# Side-chain changes in a nanobody against a PID domain-containing protein

The starting design is a 121-residue nanobody (VHH) that meets its target, a PID domain-containing protein from Neoheterodontei, with all three CDR loops. Every structure and binding outcome here is computed rather than measured.

Target sequence: MAMFPRKKSSKLSHSESLSSKDEKLKNVTEVHFMGILPDIKLTGSATRDREAQLVDRIEEAQIEGRLPMSAQEESRVKLNVSLHGIQVLDLKGQEVLQRHPLHTIAQVVHYSDGGSINNIAFKIGLVDKHTYSAYVFQCVSEEHAVLICQQVKSMFDKVTEKGR

Starting design: EVQLVESGGRLVRTGGSLRLSCAASGRTGIIFRVGWFRQAPGKEREVVAAISWFNGNTWHADFVKGRFTISRDNAKNTVYLQMNSLKPEDTAVYYCAASLSGASLNNYDYWGQGTQVTVSS

Modelled complex:
């Protein structure tokens, strides 16, 4: 079970290594794509945190062997976050492998085991379908997972601000 | 969301060669791995070979090593199974399958309809 951390780390990092050559890929970072857990239906009967329910479902799938626990080298991809949503790109940043418009992203969560497991999941689906899929990625560190979640939240905030 | 269509199965003689194709369409960006399976009459379906969608890393079952090669055409969303030195025991319906996850070589989410390969004496 995991929840979004609310506490800011006391250690601060000024900047990642900048990519001086490619302004189109602002907010691009490397993650591992772990897979998809389809047919996510979270029960609304409990008053519990829906984020915790999503994490529980993903962890159950990992325990049952439907998703891997640990990243594999073969699954390295780049993730781009923008006002248009998220894109998953190949390692060269040239081919878009997945596109997820912002309005299809119903939830983002991250969770960590306190060690090498630092996962991010996006609950993605269409508003009227009642069927979502969890797209699961693994990050190199908790700090990277938090950063990605903050970037996604920032995009939602900007869209809400623009509407008013 | 993903559709898979196999082609290329036919009758060949012992020692012959054959290339199977698996064309993927739809939301192919969610594919993690593609595998080839086969099922002979009265036998359990078994994995023959698999390839990672992202970087092309491959795996082959011991009973086909040196004879069969899985490969992928990056531009066409197509996976191939090159089958050389065919034996009568290779006779089966061959299926391609796509997995949404890296967890298992034996658990796949989308399947094609299959293509018959028959190896005669």

Residues are numbered sequentially along each chain, without an antibody scheme. In CDR1, Arg27 hydrogen-bonds to target Tyr135 and the Gly29 backbone to target Gln98. Binder Ile30 lies against target Ile36 and Tyr135, binder Phe32 meets target Phe33, Glu74 and Ser75, and binder Arg33 forms a salt bridge with that glutamate.

In CDR2, Phe54 covers target Phe33, Val77 and Leu97, while Asn55 hydrogen-bonds to the backbone of target Glu74. In CDR3, Leu100 pairs backbone to backbone with target Ile36, Ser101 bonds to the backbone of target Arg66, the Gly102 backbone bonds to target Gln72, and Ala103 rests on target Leu67 and Pro68.

1. The predicted effect of Ala103→Lys in CDR3 is to weaken binding. The alanine's methyl group sits against Leu67 and Pro68 in a target loop, whereas the lysine candidate cannot be placed reliably. A long, charged side chain probably suits this close, nonpolar contact poorly. The starting design stays.

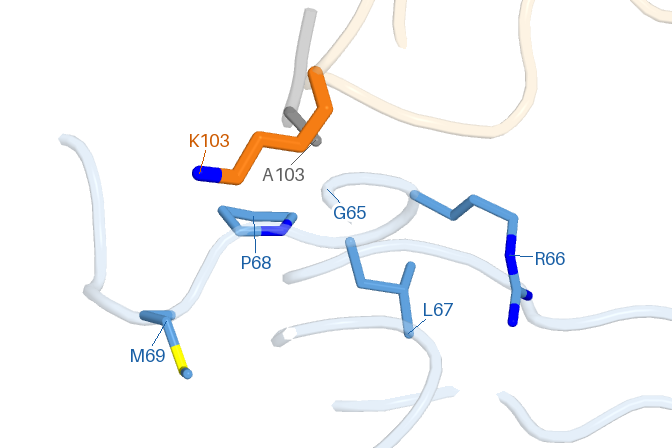
Ala103→Lys beside target Arg66, Leu67 and Pro68, with the old side chain gray, the new one orange and target residues blue. The close-ups each come from a single predicted structure, whose polar contacts are dashed; the discussion ignores those that don't recur across predictions.

2. This candidate combines Phe32→Ile, Ser52→Leu and Gly102→Tyr, one in each CDR, and predicted affinity worsens. Beforehand, Phe32 lies against target Phe33, Glu74 and Ser75, Ser52 grazes target Glu74, and Gly102 bonds to target Gln72. Afterwards the binding arrangement is uncertain. A ring in place of glycine may crowd the interface, but no single change can be blamed, and none is kept.

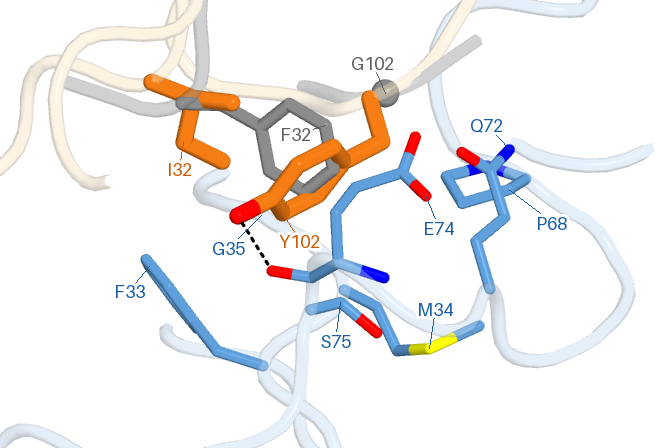
Gly102→Tyr and Phe32→Ile with target Phe33, Met34, Gln72 and Glu74.

3. If Arg27→Gly, Ser52→Thr and Ala103→Lys are made, the binder is expected to bind less well than the starting design. The original residues supply a hydrogen bond to target Tyr135, a light touch on Glu74 and contact with Leu67 and Pro68; their replacements yield no dependable model. Lys103 is already unfavorable alone, so little can be inferred about the other two.

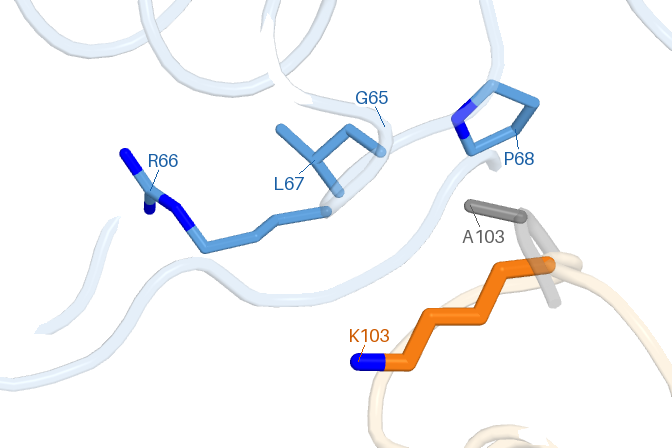
Ala103→Lys near target Gly65, Arg66, Leu67 and Pro68.

4. Introducing Ile30→Leu and Phe32→Tyr into CDR1, with Asn57→Val in CDR2, raises predicted affinity. Binder Tyr32 leaves the target's Glu74 and Ser75 to lie along the strand of Phe33, Met34 and Gly35, hydrogen-bonding to the Phe33 backbone. Binder Leu30 keeps target Ile36 but loses Tyr135, and position 57 has no consistent contact either way. Elsewhere in the binder, Gly102 pairs with the backbone of target Met34, Ser101 gains target Leu67, and Arg33 loses its salt bridge. The tyrosine hydroxyl plausibly helps, although its effect is not isolated. All three changes carry forward.

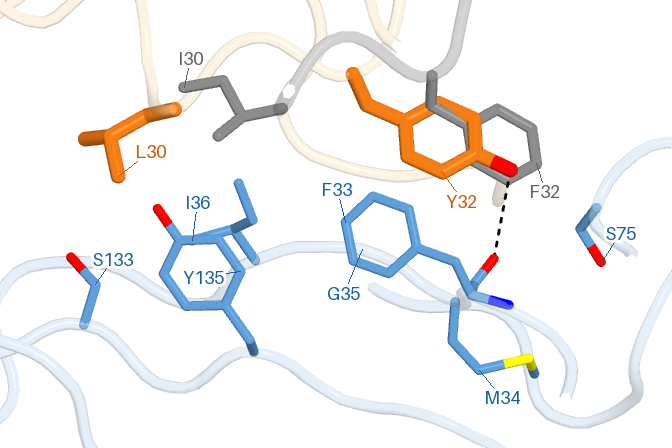
Phe32→Tyr and Ile30→Leu with target Phe33 through Ile36 and Tyr135.

5. The affinity of the CDR3 candidate with Ser101→Thr, Ala103→Val and Asn107→Arg is estimated to be far below that of the best design so far. All three original residues engage one target loop, bonding to the backbones of Gly65 and Arg66 and touching Leu67 and Pro68. Every replacement is larger, so crowding is a reasonable inference, though the new contacts cannot be read with confidence.

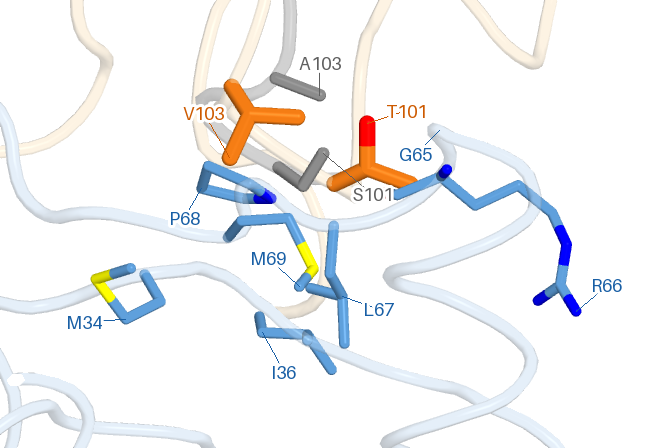
Ser101→Thr and Ala103→Val, laid onto the earlier design's pose, with target Arg66, Leu67 and Pro68.

6. What Phe54→Val does to predicted binding is weaken it greatly. In the best design so far, this CDR2 ring rests on target Phe33 and Val77; with valine, no convincing complex emerges. Valine is also hydrophobic, which suggests that the patch needs the reach or flat face of the ring. Binder Phe54 stays.

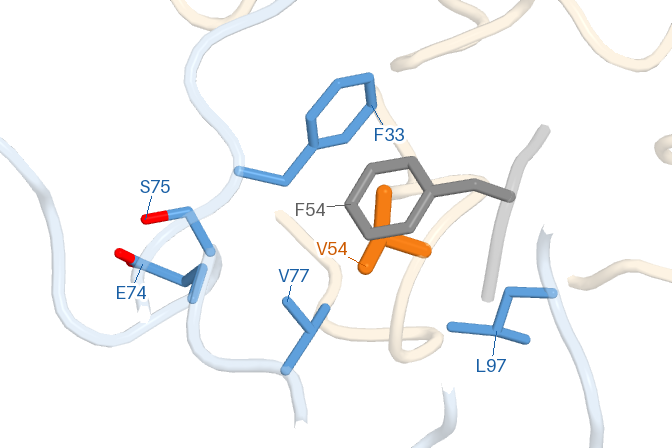
Phe54→Val facing target Phe33, Val77 and Leu97.

7. With Gly29→Asp in CDR1 and Leu100→Trp in CDR3, computed affinity improves. Tryptophan keeps the backbone bond to target Ile36 and extends leucine's contacts with target Ile36 and Pro38 to Leu37 and Arg66. Binder position 29, formerly just brushing the surface, now bonds through its backbone to target Tyr135, and binder Ala103 also reaches target Arg66. Either the broader contact or the new bond could account for the gain. Both changes are kept.

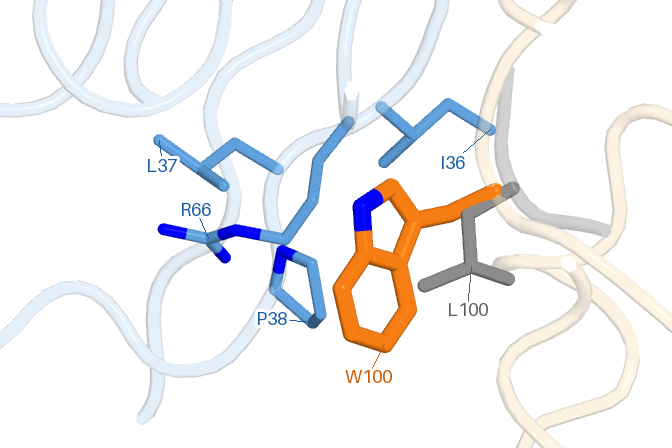
Leu100→Trp with target Ile36, Leu37, Pro38 and Arg66.

8. If Val57→Phe is made in CDR2, the binder is predicted to bind better. The valine has by now come into contact with Glu74 in a target helix, and phenylalanine meets the same residue. With no new partner involved, the ring may simply cover more of the glutamate's nonpolar stem. Phe57 joins the design.

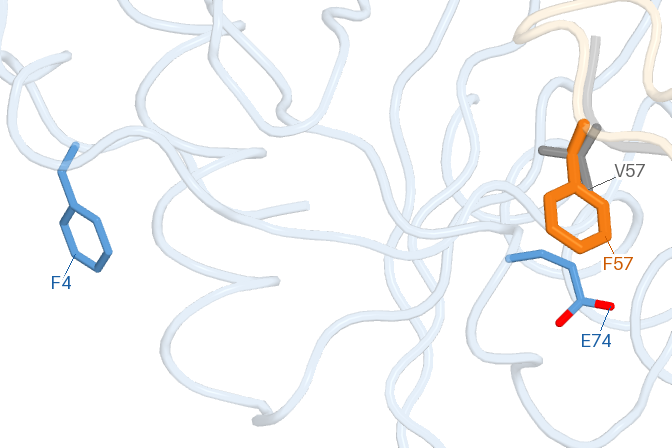
Val57→Phe with target Phe4 and Glu74.

9. Introducing Arg27→Met and Phe57→His lowers modelled affinity. Binder Arg27 now lies against target Leu126, whereas methionine only skims target Thr131. Histidine keeps the contact with target Glu74 but offers a smaller, more polar ring. Either change could carry the cost, and both are dropped.

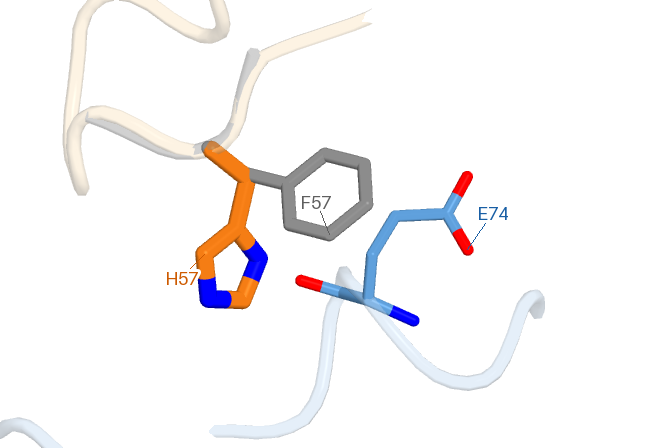
Phe57→His beside target Glu74.

10. The Phe57→Ser candidate's affinity is estimated to be lower than that of the best design so far. Serine scarcely reaches target Glu74, and a new contact between binder Phe54 and target Ser75 does not compensate. Together with the valine result, this suggests that side-chain surface matters more here than a potential hydrogen-bond donor.

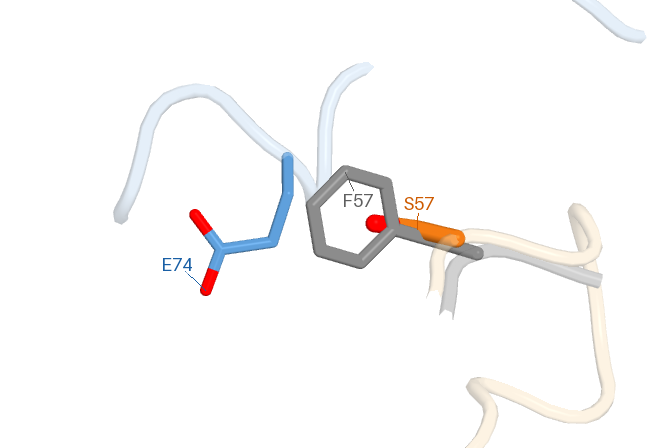
Phe57→Ser beside target Glu74.

11. The combined effect of Asp29→Ala, Phe57→Tyr and Ser101→Thr is to weaken predicted binding. Alanine loses the backbone bond to target Tyr135, tyrosine still meets target Glu74, and threonine keeps serine's contacts while adding target Gly35. Elsewhere, binder Arg27 gains a salt bridge to target Asp39 and binder Asn107 a bond to target Gly65, while binder Leu30 shifts from target Pro38 to Ile36 and binder Trp100 loses target Arg66. These mixed contacts do not settle the cause, and the changes are discarded.

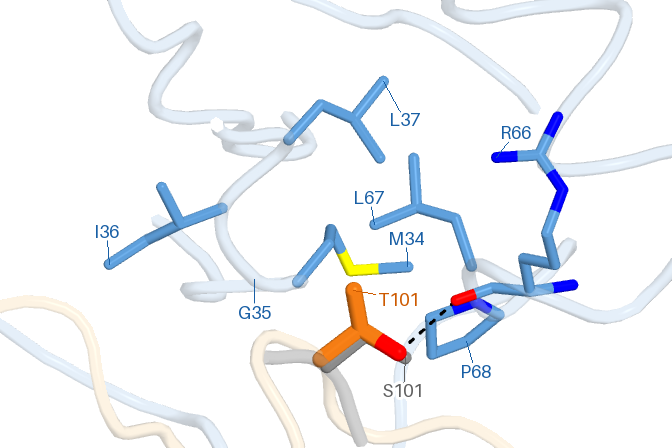
Ser101→Thr among target Gly35, Arg66 and Leu67.

12. The change here is Arg27→Trp in CDR1, and predicted affinity falls. Arginine's contact with target Leu126 gives way to one with target Thr131, and binder Leu30 loses target Pro38. The bulky, rigid indole may shift CDR1 at its neighbor's expense. Arginine is retained.

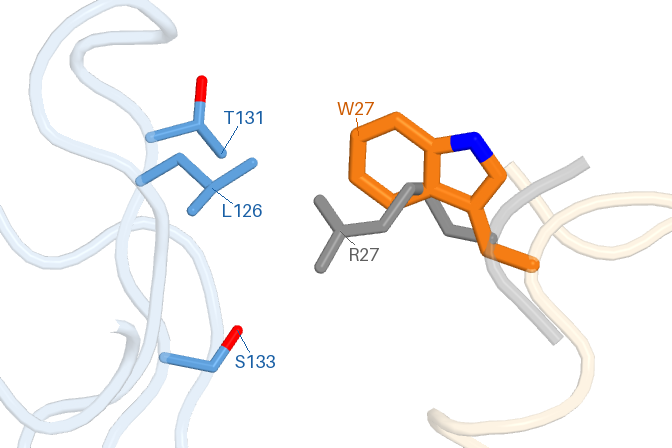
Arg27→Trp with target Leu126, Thr131 and Ser133.

13. If Ser101→Gln is made in CDR3, the binder is expected to bind far worse. Serine hydrogen-bonds to the backbone of target Arg66 and nestles against target Leu67, while the glutamine candidate finds no well-defined placement. Glutamine can also form hydrogen bonds, so its extra length is the likelier problem.

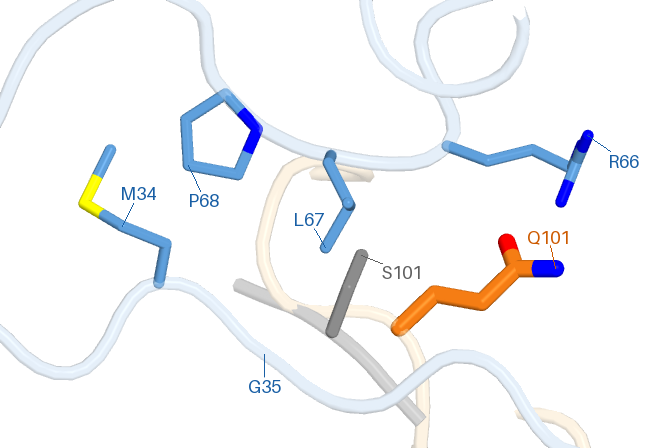
Ser101→Gln among target Met34, Gly35, Arg66 and Leu67.

14. Introducing Trp100→His into CDR3 raises predicted affinity. The backbone bond to target Ile36 persists, but where tryptophan spreads over target Ile36, Leu37, Pro38, Arg66 and Leu67, histidine rests only on Pro38. The contacts do not explain the gain; a compact, polar ring may be easier to accommodate at this spot. His100 is carried forward.

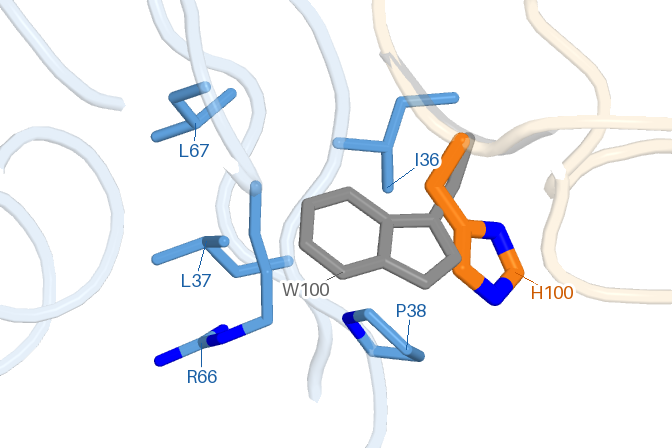
Trp100→His with target Ile36, Pro38, Arg66 and Leu67.

15. The Ser101→Val candidate's estimated affinity is far lower than that of the best design so far. Valine touches target Arg66 and Leu67 but has no hydroxyl for the hydrogen bond. Binder Ala103 also loses target Leu67 and Pro68, and an added bond from binder Asp29 to target Tyr135 does not make up the difference. Binder position 101 appears to need both small size and a hydroxyl, and serine stays.

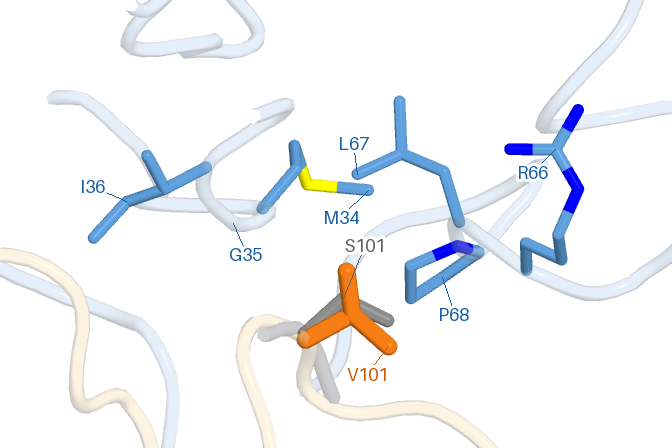
Ser101→Val with target Arg66, Leu67 and Pro68.

16. What Asp29→Thr, Phe57→His and His100→Ile do to modelled binding is weaken it sharply. The original residues engage target Tyr135, Glu74, Ile36 and Pro38, and the candidate's position is too uncertain to show what survives. Branched isoleucine might disturb the backbone pairing with target Ile36, but all three loops change at once. None of the changes is adopted.

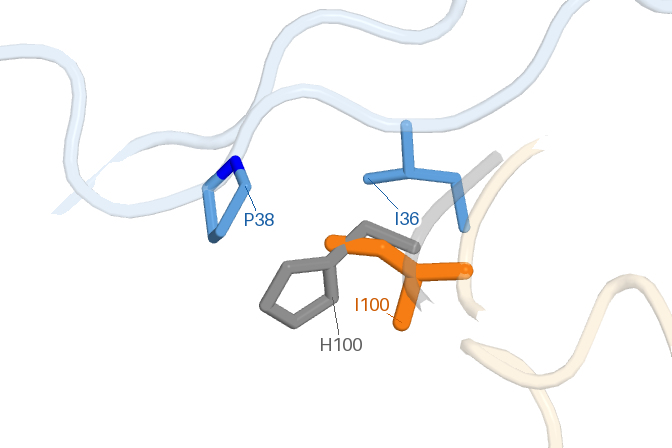
His100→Ile beside target Ile36 and Pro38.

17. With Asn55→Asp in CDR2 and Gly102→Ser in CDR3, predicted affinity drops steeply. The asparagine bonds to the backbone of target Glu74 and the glycine to that of target Met34; the candidate gives no trustworthy structure. Aspartate removes a donor and brings negative charge near a glutamate, while serine adds bulk where two backbones meet. Either could be responsible, and both are set aside.

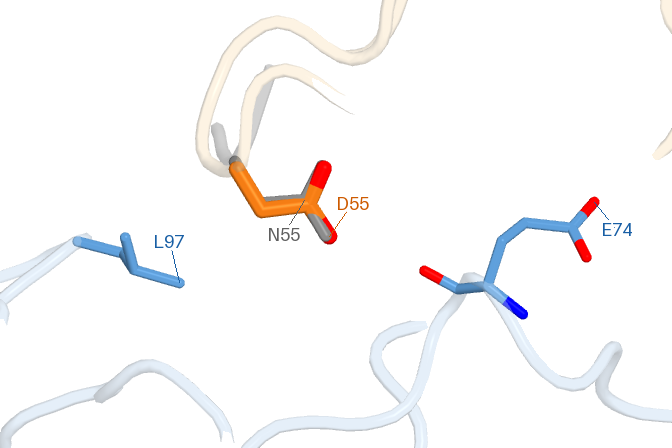
Asn55→Asp, laid onto the earlier design's pose, with target Glu74 and Leu97.

18. If Leu30→Ile and His100→Tyr are made, the binder is predicted to bind less well. Both new side chains keep target Pro38 and add contact with target Ile36, and the backbone bond from binder position 100 remains. The contacts offer no clear reason for the decline, and touching more residues again fails to mean better predicted binding. Neither change is kept.

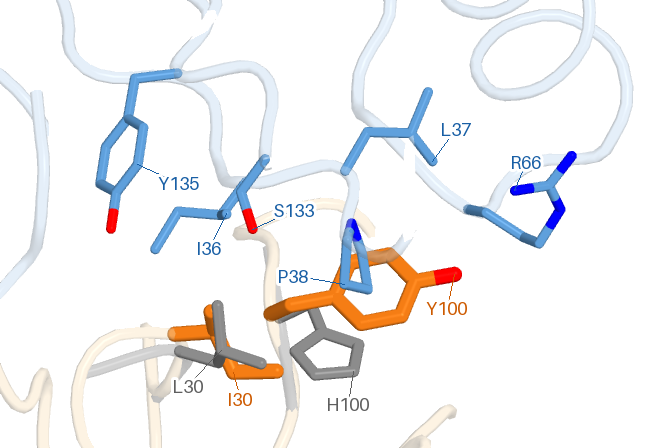
His100→Tyr and Leu30→Ile with target Ile36, Pro38 and Tyr135.

The best design overall is candidate 14, which is predicted to bind far better than the starting design. Its net changes are Gly29→Asp, Ile30→Leu, Phe32→Tyr, Asn57→Phe and Leu100→His.

Final design: EVQLVESGGRLVRTGGSLRLSCAASGRTDLIYRVGWFRQAPGKEREVVAAISWFNGFTWHADFVKGRFTISRDNAKNTVYLQMNSLKPEDTAVYYCAASHSGASLNNYDYWGQGTQVTVSS

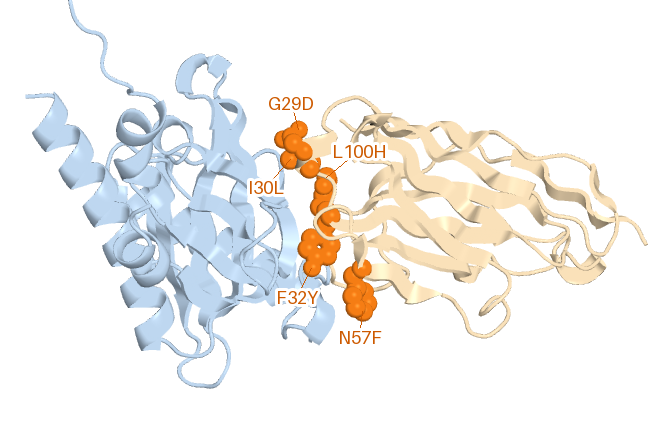
The final complex, with the target pale blue, the binder pale orange and side chains that differ from the start as orange spheres.

The predictions favor a binder that hydrogen-bonds to this target's exposed backbone. Binder Tyr32, Gly102 and His100 engage the target strand at Phe33, Met34 and Ile36, while binder Ser101 and Asn55 reach the backbones of target Arg66 and Glu74. The backbone of binder Asp29 adds a bond to target Tyr135. At binder position 100, histidine is preferred to the broader tryptophan.

Around these bonds, the predictions favor phenylalanine at binder position 54, over target Phe33 and Val77, and at position 57, against target Glu74. Binder Leu30 meets target Pro38, and arginine is preferred to tryptophan at position 27. Support for binder Asp29, Leu30, Tyr32, Asn55 and Gly102 is less direct, since each is varied only alongside other changes.

The changes to avoid are those that shrink the CDR2 phenylalanines, remove the hydroxyl of Ser101, or add bulk or charge to binder positions 101 to 103. There, between the target's strand and its Arg66 to Pro68 loop, the predictions favor the compact run of serine, glycine and alanine.